Point mutations in a minibinder designed against a Cloacibacterium NIL domain-containing protein

The target was a NIL domain-containing protein from Cloacibacterium.

Target sequence: MKSVKPNLENLKETFPLVEIFLEGNITFKDLIDTIDYQYKVPYKLIKADVEYSGKNNYGNILLQLQGEEEINETAFQFFRKNKIKTVIKGYE

Starting binder sequence: MSEEELLRKVLIKIATLDEILEFLEEAGAPEKLIRKAELKIKPMFLYALQIMGEDWTEMSDEEIKRRFKEVLKIAKKALEEEEAANQ

In silico complex, binder last:
């Protein structure tokens, strides 16, 4: 009759692993300042491969977003609204 | 694993989380818990779009909402097929 109780294991914390591409539209500093200071998203910087050409930054950054879902959502909205190329690599 | 296998796993996860969300809504769970479930679904949905070759960073809010409904239908079918295969 009623549905079986759902397996709440699926609501356990997992943290998105995201690769962010710097293509000259945002600097590494502005990206980190926004995430860290403006939105206060807890994160772990896994890898950064960034080259500077004048005032522009080019390369990729691998971050793990360690916030609660609502906090991490602010980062995803920031990436999307500012057309910052982002690729989700998985969840850990 | 192959891209198709990964997409299938992600779609099944989306549908599974949606079942949890529906259960929580029917049970009258606290709004904070319902929102948590909703916000777990969203990044998995974005991941599914990526696997399908779509760039969610280029999509408007309206495009995101439209694609979510379409992907959720696909995800629910994948979960139904998975459950049938396990009988």
């Amino acid at each position: 009759m009623k549905s079986v109780k759902p397996n709440l294991e699926n609501l356990k914390e997992t943290f998105p692993l995201v690769e962010i591409f710097l293509e000259g539209n945002i600097t590494f500093k502005d990206l980190i300042d926004t995430i860290d200071y403006q939105y206060k998203v807890p994160y772990k910087l896994i890898k950064a491969d960034v080259e500077y050409s004048g005032k522009n930054n080019y390369g990729n950054i691998l971050l793990q977003l360690q916030g609660e879902e609502e906090i991490n959502e602010t980062a995803f909205q920031f990436f999307r609204k500012n057309k910052i190329k982002t690729v989700i690599k998985g969840y850990e | 694993m192959s891209e198709e296998e990964l997409l299938r796993k992600v779609l099944i996860k989306i549908a599974t989380l949606d079942e949890i969300l529906e259960f929580l809504e029917e049970a009258g769970a606290p709004e904070k818990l319902i929102r948590k479930a909703e916000l777990k679904i969203k990044p998995m949905f974005l991941y599914a779009l990526q696997i399908m070759g779509e760039d969610w960073t280029e999509m408007s809010d309206e495009e995101i909402k439209r694609r979510f409904k379409e992907v959720l239908k696909i995800a629910k079918k994948a979960l139904e097929e998975e459950e049938a295969a396990n009988q």

All structures and effects reported here were predicted by a model, not measured, and real binding may differ.

The I20N mutation, in helix 1 of the binder, left predicted binding about the same, so the starting design remained the reference, the best design so far on which each new mutant was built and against which it was judged. Ile20 had rested against Pro6, Asn10 and Leu11 of the target, whereas the polar Asn20 made no lasting contact. The binder also lost the salt bridge from Lys36 to target Glu69, and the packing of Lys40 and Pro43 against target Leu11 and Tyr91, respectively. The contacts did not explain why these losses were tolerated.

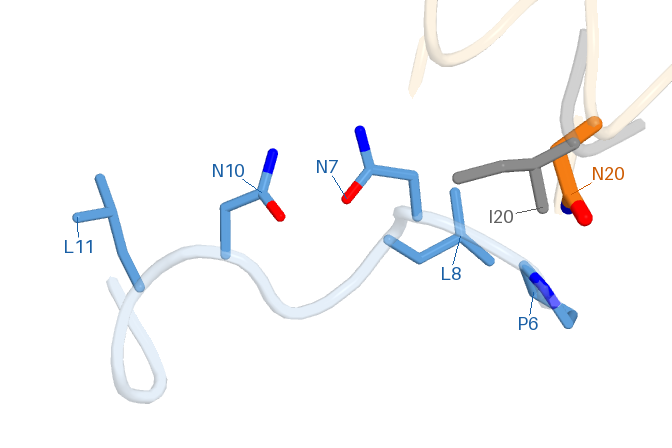
The I20N site, with the old side chain in gray, the new one in orange and target residues, including Pro6, Asn10 and Leu11, in blue. In every panel, a dashed line is a polar contact in that particular model; the text goes by what most predictions agree on, which may be fewer bonds.

S60Y, in the loop between binder helices 2 and 3, had a neutral predicted effect and was not kept. Ser60 had only grazed target Arg80, and the much larger tyrosine did no more, which suggested that the added ring lay largely outside the interface.

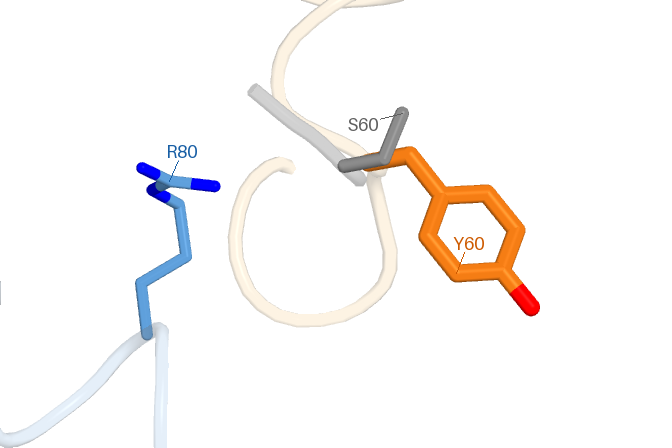
The S60Y mutation beside target Arg80.

With L39R, in helix 2, the modelled interaction became weaker. Leu39 had lain against Glu69, Glu70 and Glu73 on a target helix. Arginine might seem a natural partner for these acidic residues, but the mutant could not be placed on the target with confidence, so its contacts were unknown. One possibility was that the leucine fitted the nonpolar stems of the glutamates in a way that a long, charged side chain could not.

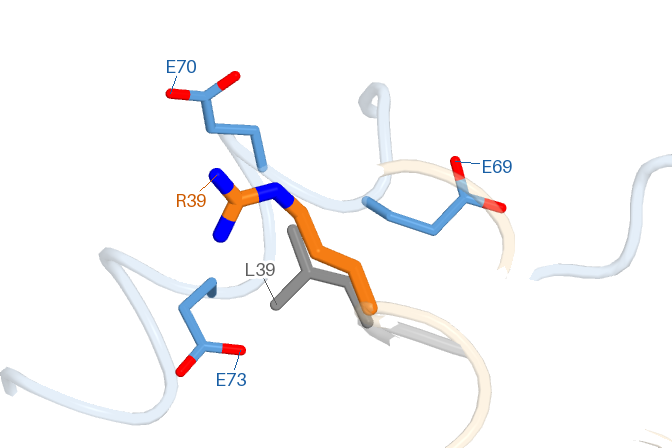
The L39R mutation with target Glu69, Glu70 and Glu73.

The K40H mutant, also altered in helix 2, performed on a par with the reference in silico and was set aside. Lys40 had touched target Leu11 and Glu69, formed a salt bridge with the latter and hydrogen-bonded to the backbone of target Lys12. His40 instead made hydrogen bonds to Glu69 and the Asn10 backbone of the target, while binder Lys36 gained a salt bridge with target Glu68. The new polar contacts may have offset the old ones.

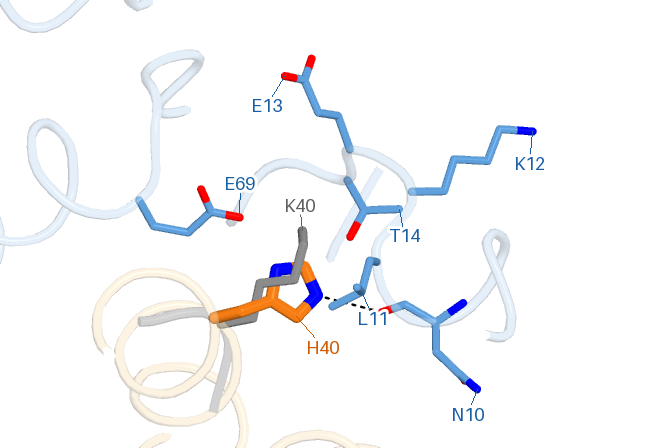
The K40H mutation with target Asn10 through Thr14 and Glu69.

I64K, in helix 3, was predicted to bind worse. Ile64 had packed against target Arg80, and the model gave no reliable arrangement for the lysine mutant. Replacing a branched hydrocarbon with a positive charge next to an arginine plausibly removed packing and added repulsion, although this remained an inference.

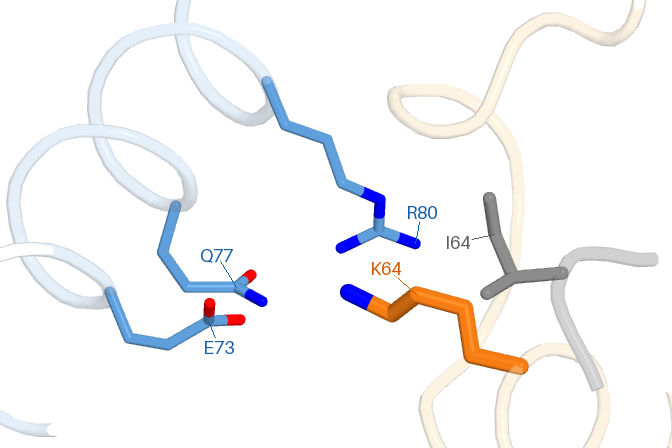
The I64K mutation with target Glu73, Gln77 and Arg80.

The loop mutation E58D made no appreciable difference to predicted binding. Aspartate, shorter than glutamate but equally charged, preserved the salt bridge with target Lys83. Elsewhere, binder Lys40 gained a hydrogen bond to the backbone of target Leu11, and binder Thr57 came into contact with target Thr86. These additions brought no evident benefit, and Glu58 was retained.

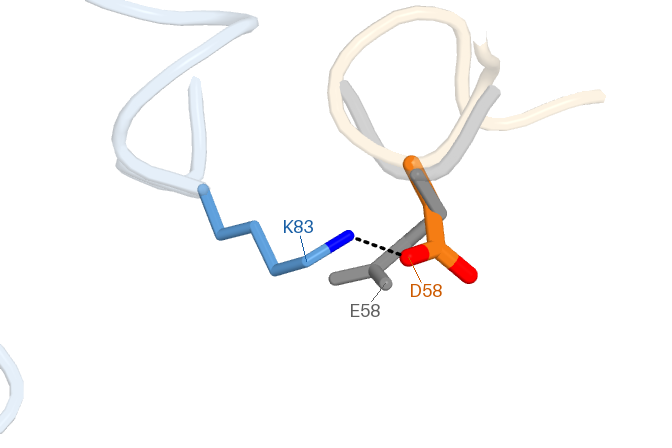
The E58D mutation beside target Lys83.

For D55Q, in the same loop, the modelled interaction was essentially unchanged, and the reference stood. Asp55 had no consistent contact with the target, and Gln55 merely brushed target Lys85 and Thr86. Neither the lost charge nor the added length appeared to matter at this peripheral position.

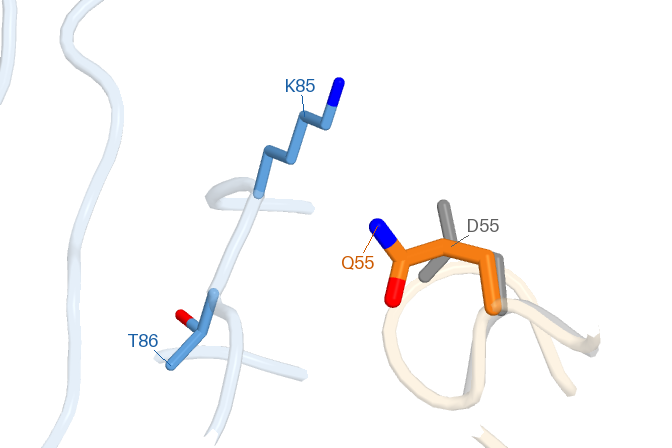
The D55Q mutation with target Lys85 and Thr86.

W56L, at the neighboring loop position, underperformed in silico. The indole of Trp56 had packed against Phe76, Arg80 and Thr86, spanning a helix and a strand of the target. With leucine there, the placement of the binder became uncertain. Leucine is hydrophobic but smaller and not flat, so it probably could not cover the same surface.

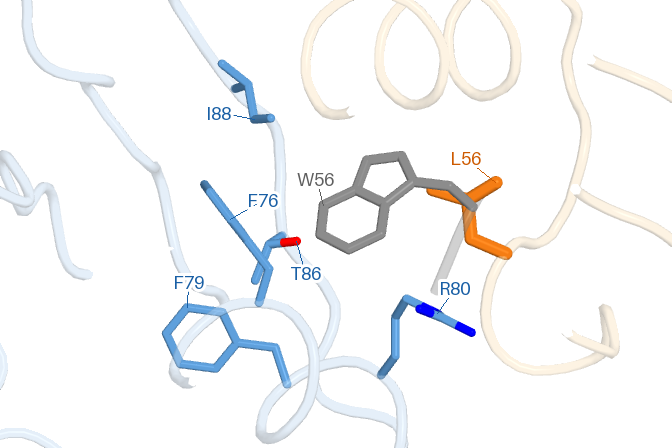
The W56L mutation with target Phe76, Phe79, Arg80, Thr86 and Ile88.

The predicted effect of W56D was negative. Aspartate could in principle pair with target Arg80, but no dependable model of the complex emerged, and a small carboxylate offers little to the ring of target Phe76. Taken with the leucine mutant, this suggested that the site relied on the broad aromatic face of tryptophan. The starting design was still the reference.

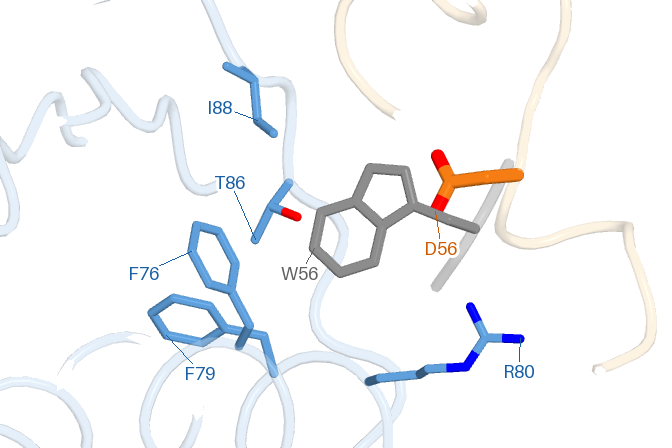
The W56D mutation with target Phe76, Phe79, Arg80, Thr86 and Ile88.

Y47H, in helix 2, made the modelled interaction much stronger, and this mutant became the reference. Tyr47 had packed only against Ile88 on a target strand. His47 kept that contact and also packed against and hydrogen-bonded to target Tyr91. The backbone hydrogen bonds from binder Pro43 and Met44 to Tyr91 disappeared, and binder Leu46 came to rest on target Phe76. The smaller imidazole, which can donate or accept a hydrogen bond, seemed to give Tyr91 a better partner and may have let the helix settle more favorably against the target.

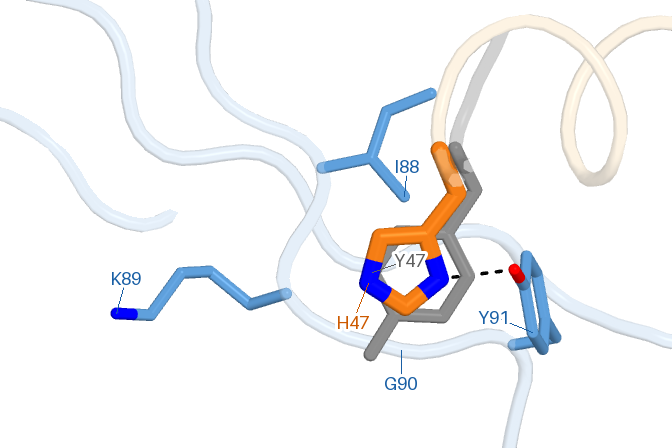
The Y47H mutation with target Ile88, Lys89, Gly90 and Tyr91.

K40Y, made in helix 2 of the design now carrying His47, was predicted to bind worse. Tyr40 still contacted target Leu11 and Glu69 and kept the hydrogen bond to the backbone of target Lys12, against which it also packed, but the salt bridge with Glu69 was gone. So were the salt bridge from binder Lys36 to target Glu13 and the packing of binder Ile20 and Leu46 against target Asn10 and Phe76, respectively. Histidine had earlier given up the Glu69 salt bridge without penalty, so the bulk of tyrosine, or its lack of any polar bond to Glu69, was a likelier cause than charge alone.

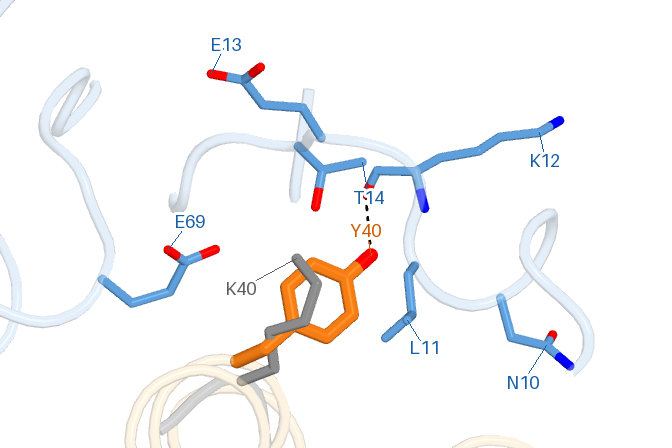
The K40Y mutation with target Asn10 through Thr14 and Glu69.

The helix 1 mutant I20T roughly matched the reference in silico and was not carried forward. Threonine kept the contact that isoleucine had made with target Leu11, lost the one with target Pro6, and replaced packing against target Asn10 with a hydrogen bond. As with asparagine, the result implied that a fully hydrophobic side chain was not required here.

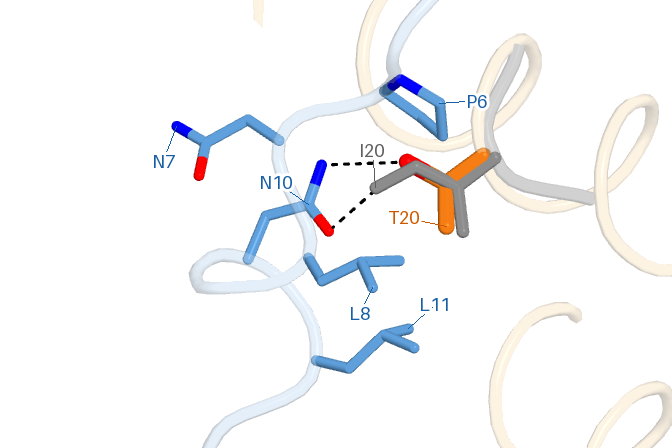
The I20T mutation with target residues including Pro6, Asn10 and Leu11.

L39S, in helix 2, had a large negative predicted effect. Ser39 still touched target Glu69 and Glu70, and it hydrogen-bonded to target Glu73 where leucine had packed against it. Binder Leu33 also gained a contact with target Leu11. Serine presents far less nonpolar surface than leucine, and a hydrogen bond that competes with water may not have repaid that loss. Together with the arginine mutant, this pointed to a need for hydrophobic bulk at position 39 despite its acidic surroundings.

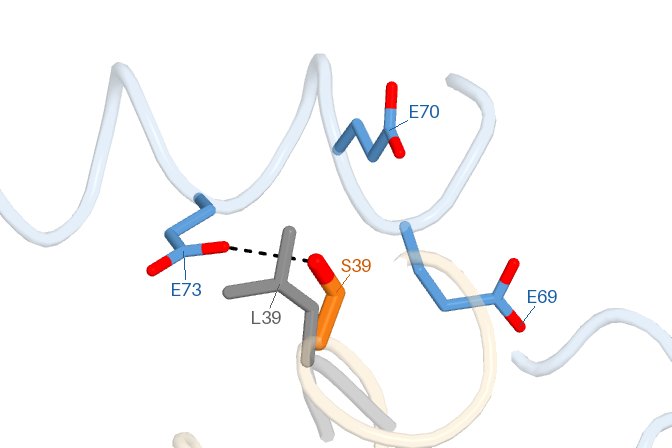
The L39S mutation with target Glu69, Glu70 and Glu73.

Q50N, further along helix 2, outperformed the reference in silico and was carried forward with Y47H. Gln50 had packed against target Val87 and Ile88 and hydrogen-bonded to the Ile88 backbone. Asn50 kept the hydrogen bond and the Val87 contact but no longer packed against Ile88, so the contacts alone did not account for the gain. A shorter, less flexible amide may have reached the same strand backbone with less strain or less loss of freedom.

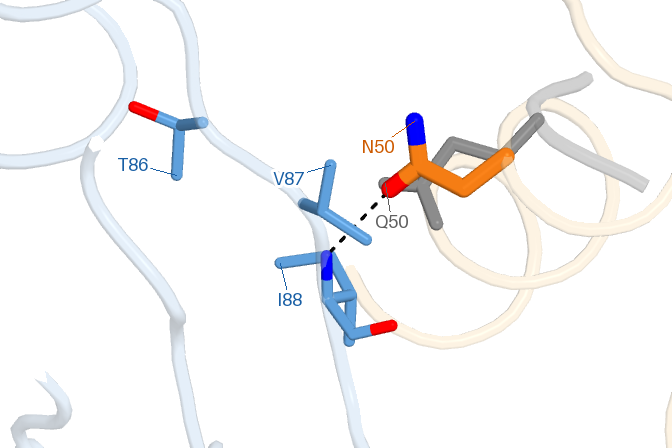
The Q50N mutation with target Thr86, Val87 and Ile88.

When K36Y was introduced into helix 2, the modelled interaction weakened. Lys36 had lain against target Glu69 and formed a salt bridge with it. Tyr36 preserved the packing and added both a contact with target Leu11 and a hydrogen bond to its backbone, but it could not supply the charge. The ion pair was apparently worth more than the new contacts, and the lysine stayed.

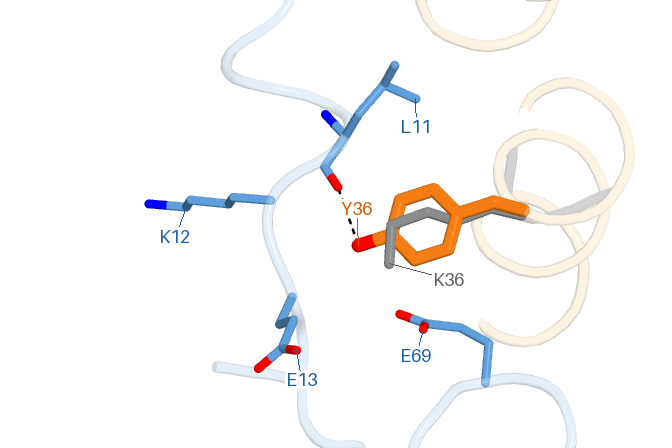
The K36Y mutation with target Leu11, Lys12, Glu13 and Glu69.

P43L, in the middle of helix 2, was predicted to bind better and joined Y47H and Q50N in the reference. Pro43 had touched only target Phe76, whereas Leu43 reached a hydrophobic patch formed by Pro16, Phe76, Ile88 and Tyr91 of the target. Binder Lys36 gained packing against target Leu11 and a hydrogen bond to its backbone. In the loop, binder Thr57 exchanged a contact with target Thr86 for one with target Arg80, and binder Trp56 lost contact with target Phe79. Fuller coverage of the patch was the simplest explanation, though removing a proline from a helix may also have helped.

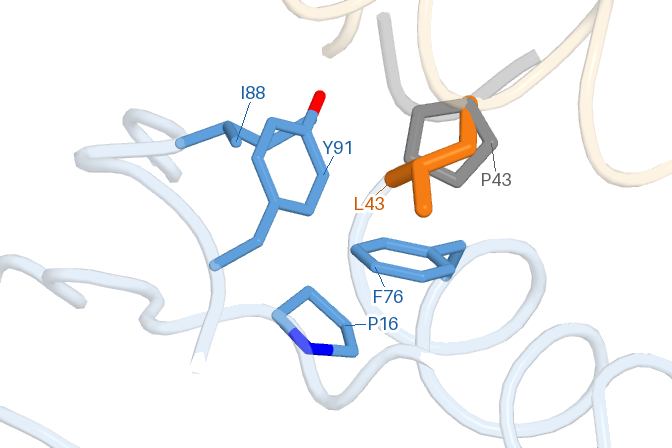
The P43L mutation with target Pro16, Phe76, Ile88 and Tyr91.

The predicted effect of F23M, in helix 1, was negligible, and the reference did not change. Methionine lay against target Pro6 as phenylalanine had, suggesting that this contact did not depend on an aromatic ring.

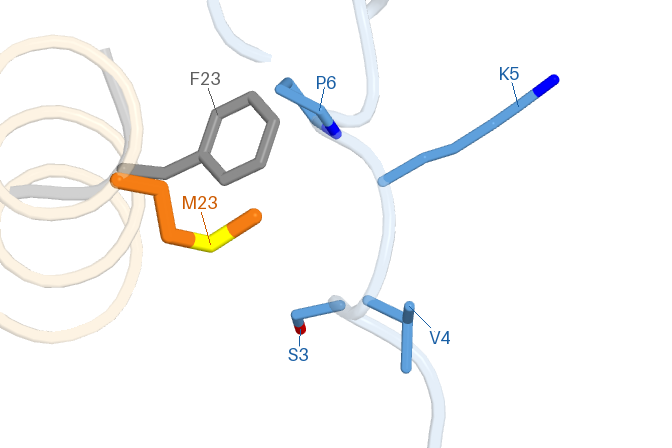
The F23M mutation with target Ser3, Val4, Lys5 and Pro6.

F23L, at the same position, neither strengthened nor weakened the modelled interaction noticeably and was not adopted. Leucine maintained the contact with target Pro6, and binder Arg35 gained packing against target Glu70. Each of the nonpolar side chains tried thus seemed adequate to cover the proline.

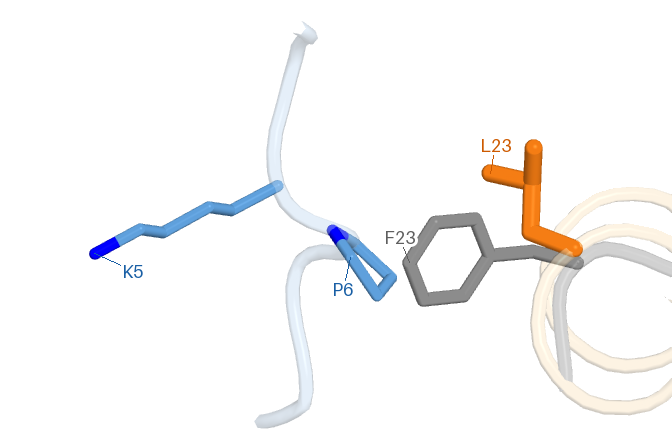
The F23L mutation with target Lys5 and Pro6.

The D61E mutant, altered in helix 3, was predicted to bind about as well as the reference and did not replace it. Glutamate reproduced the salt bridge that Asp61 had made with target Arg80, and binder Arg35 again picked up packing against target Glu70. The flexible target arginine could presumably meet a carboxylate at either length.

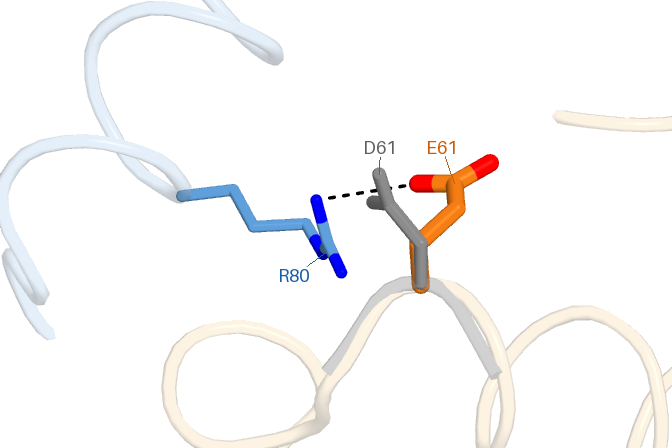
The D61E mutation beside target Arg80.

The best design overall carried P43L, Y47H and Q50N, all in helix 2. It was predicted to bind far better than the starting design, and its interface was modelled with confidence.

Final binder sequence: MSEEELLRKVLIKIATLDEILEFLEEAGAPEKLIRKAELKIKLMFLHALNIMGEDWTEMSDEEIKRRFKEVLKIAKKALEEEEAANQ

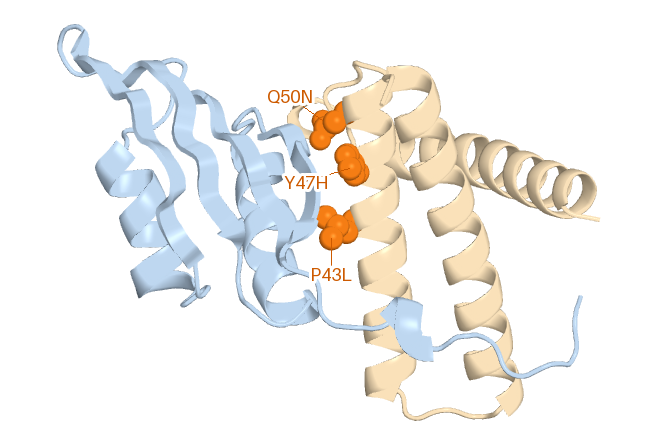
The whole final complex, with the target in pale blue, the binder in pale orange and the side chains changed by P43L, Y47H and Q50N as orange spheres.

Overall, the predictions favored a binder whose helix 2 fitted closely against target Phe76 and the target strand that includes Val87, Ile88 and Tyr91. The preferred binder residues were leucine rather than proline at position 43 to cover the hydrophobic patch, histidine at 47 to pack against and hydrogen-bond to Tyr91, and the short amide of asparagine at 50 to meet the Ile88 backbone. The predictions also favored keeping binder Leu39 against the target's glutamate cluster, the large aromatic Trp56 against target Phe76 and Arg80, and the nonpolar Ile64, which began next to Arg80. Near target Glu69, they favored a positive charge at binder position 36 and either lysine or histidine at 40.

Binder positions 20, 23, 55 and 60 tolerated the substitutions tried, and either acidic residue served at 58 and 61, opposite target Lys83 and Arg80. The changes to avoid, according to the model, were tyrosine at 36 or 40, a smaller side chain in place of Trp56, lysine at 64, and arginine or especially serine at 39. Even where the target surface was charged, the predictions favored preserving the nonpolar side chains at 39 and 56 over offering an opposite charge.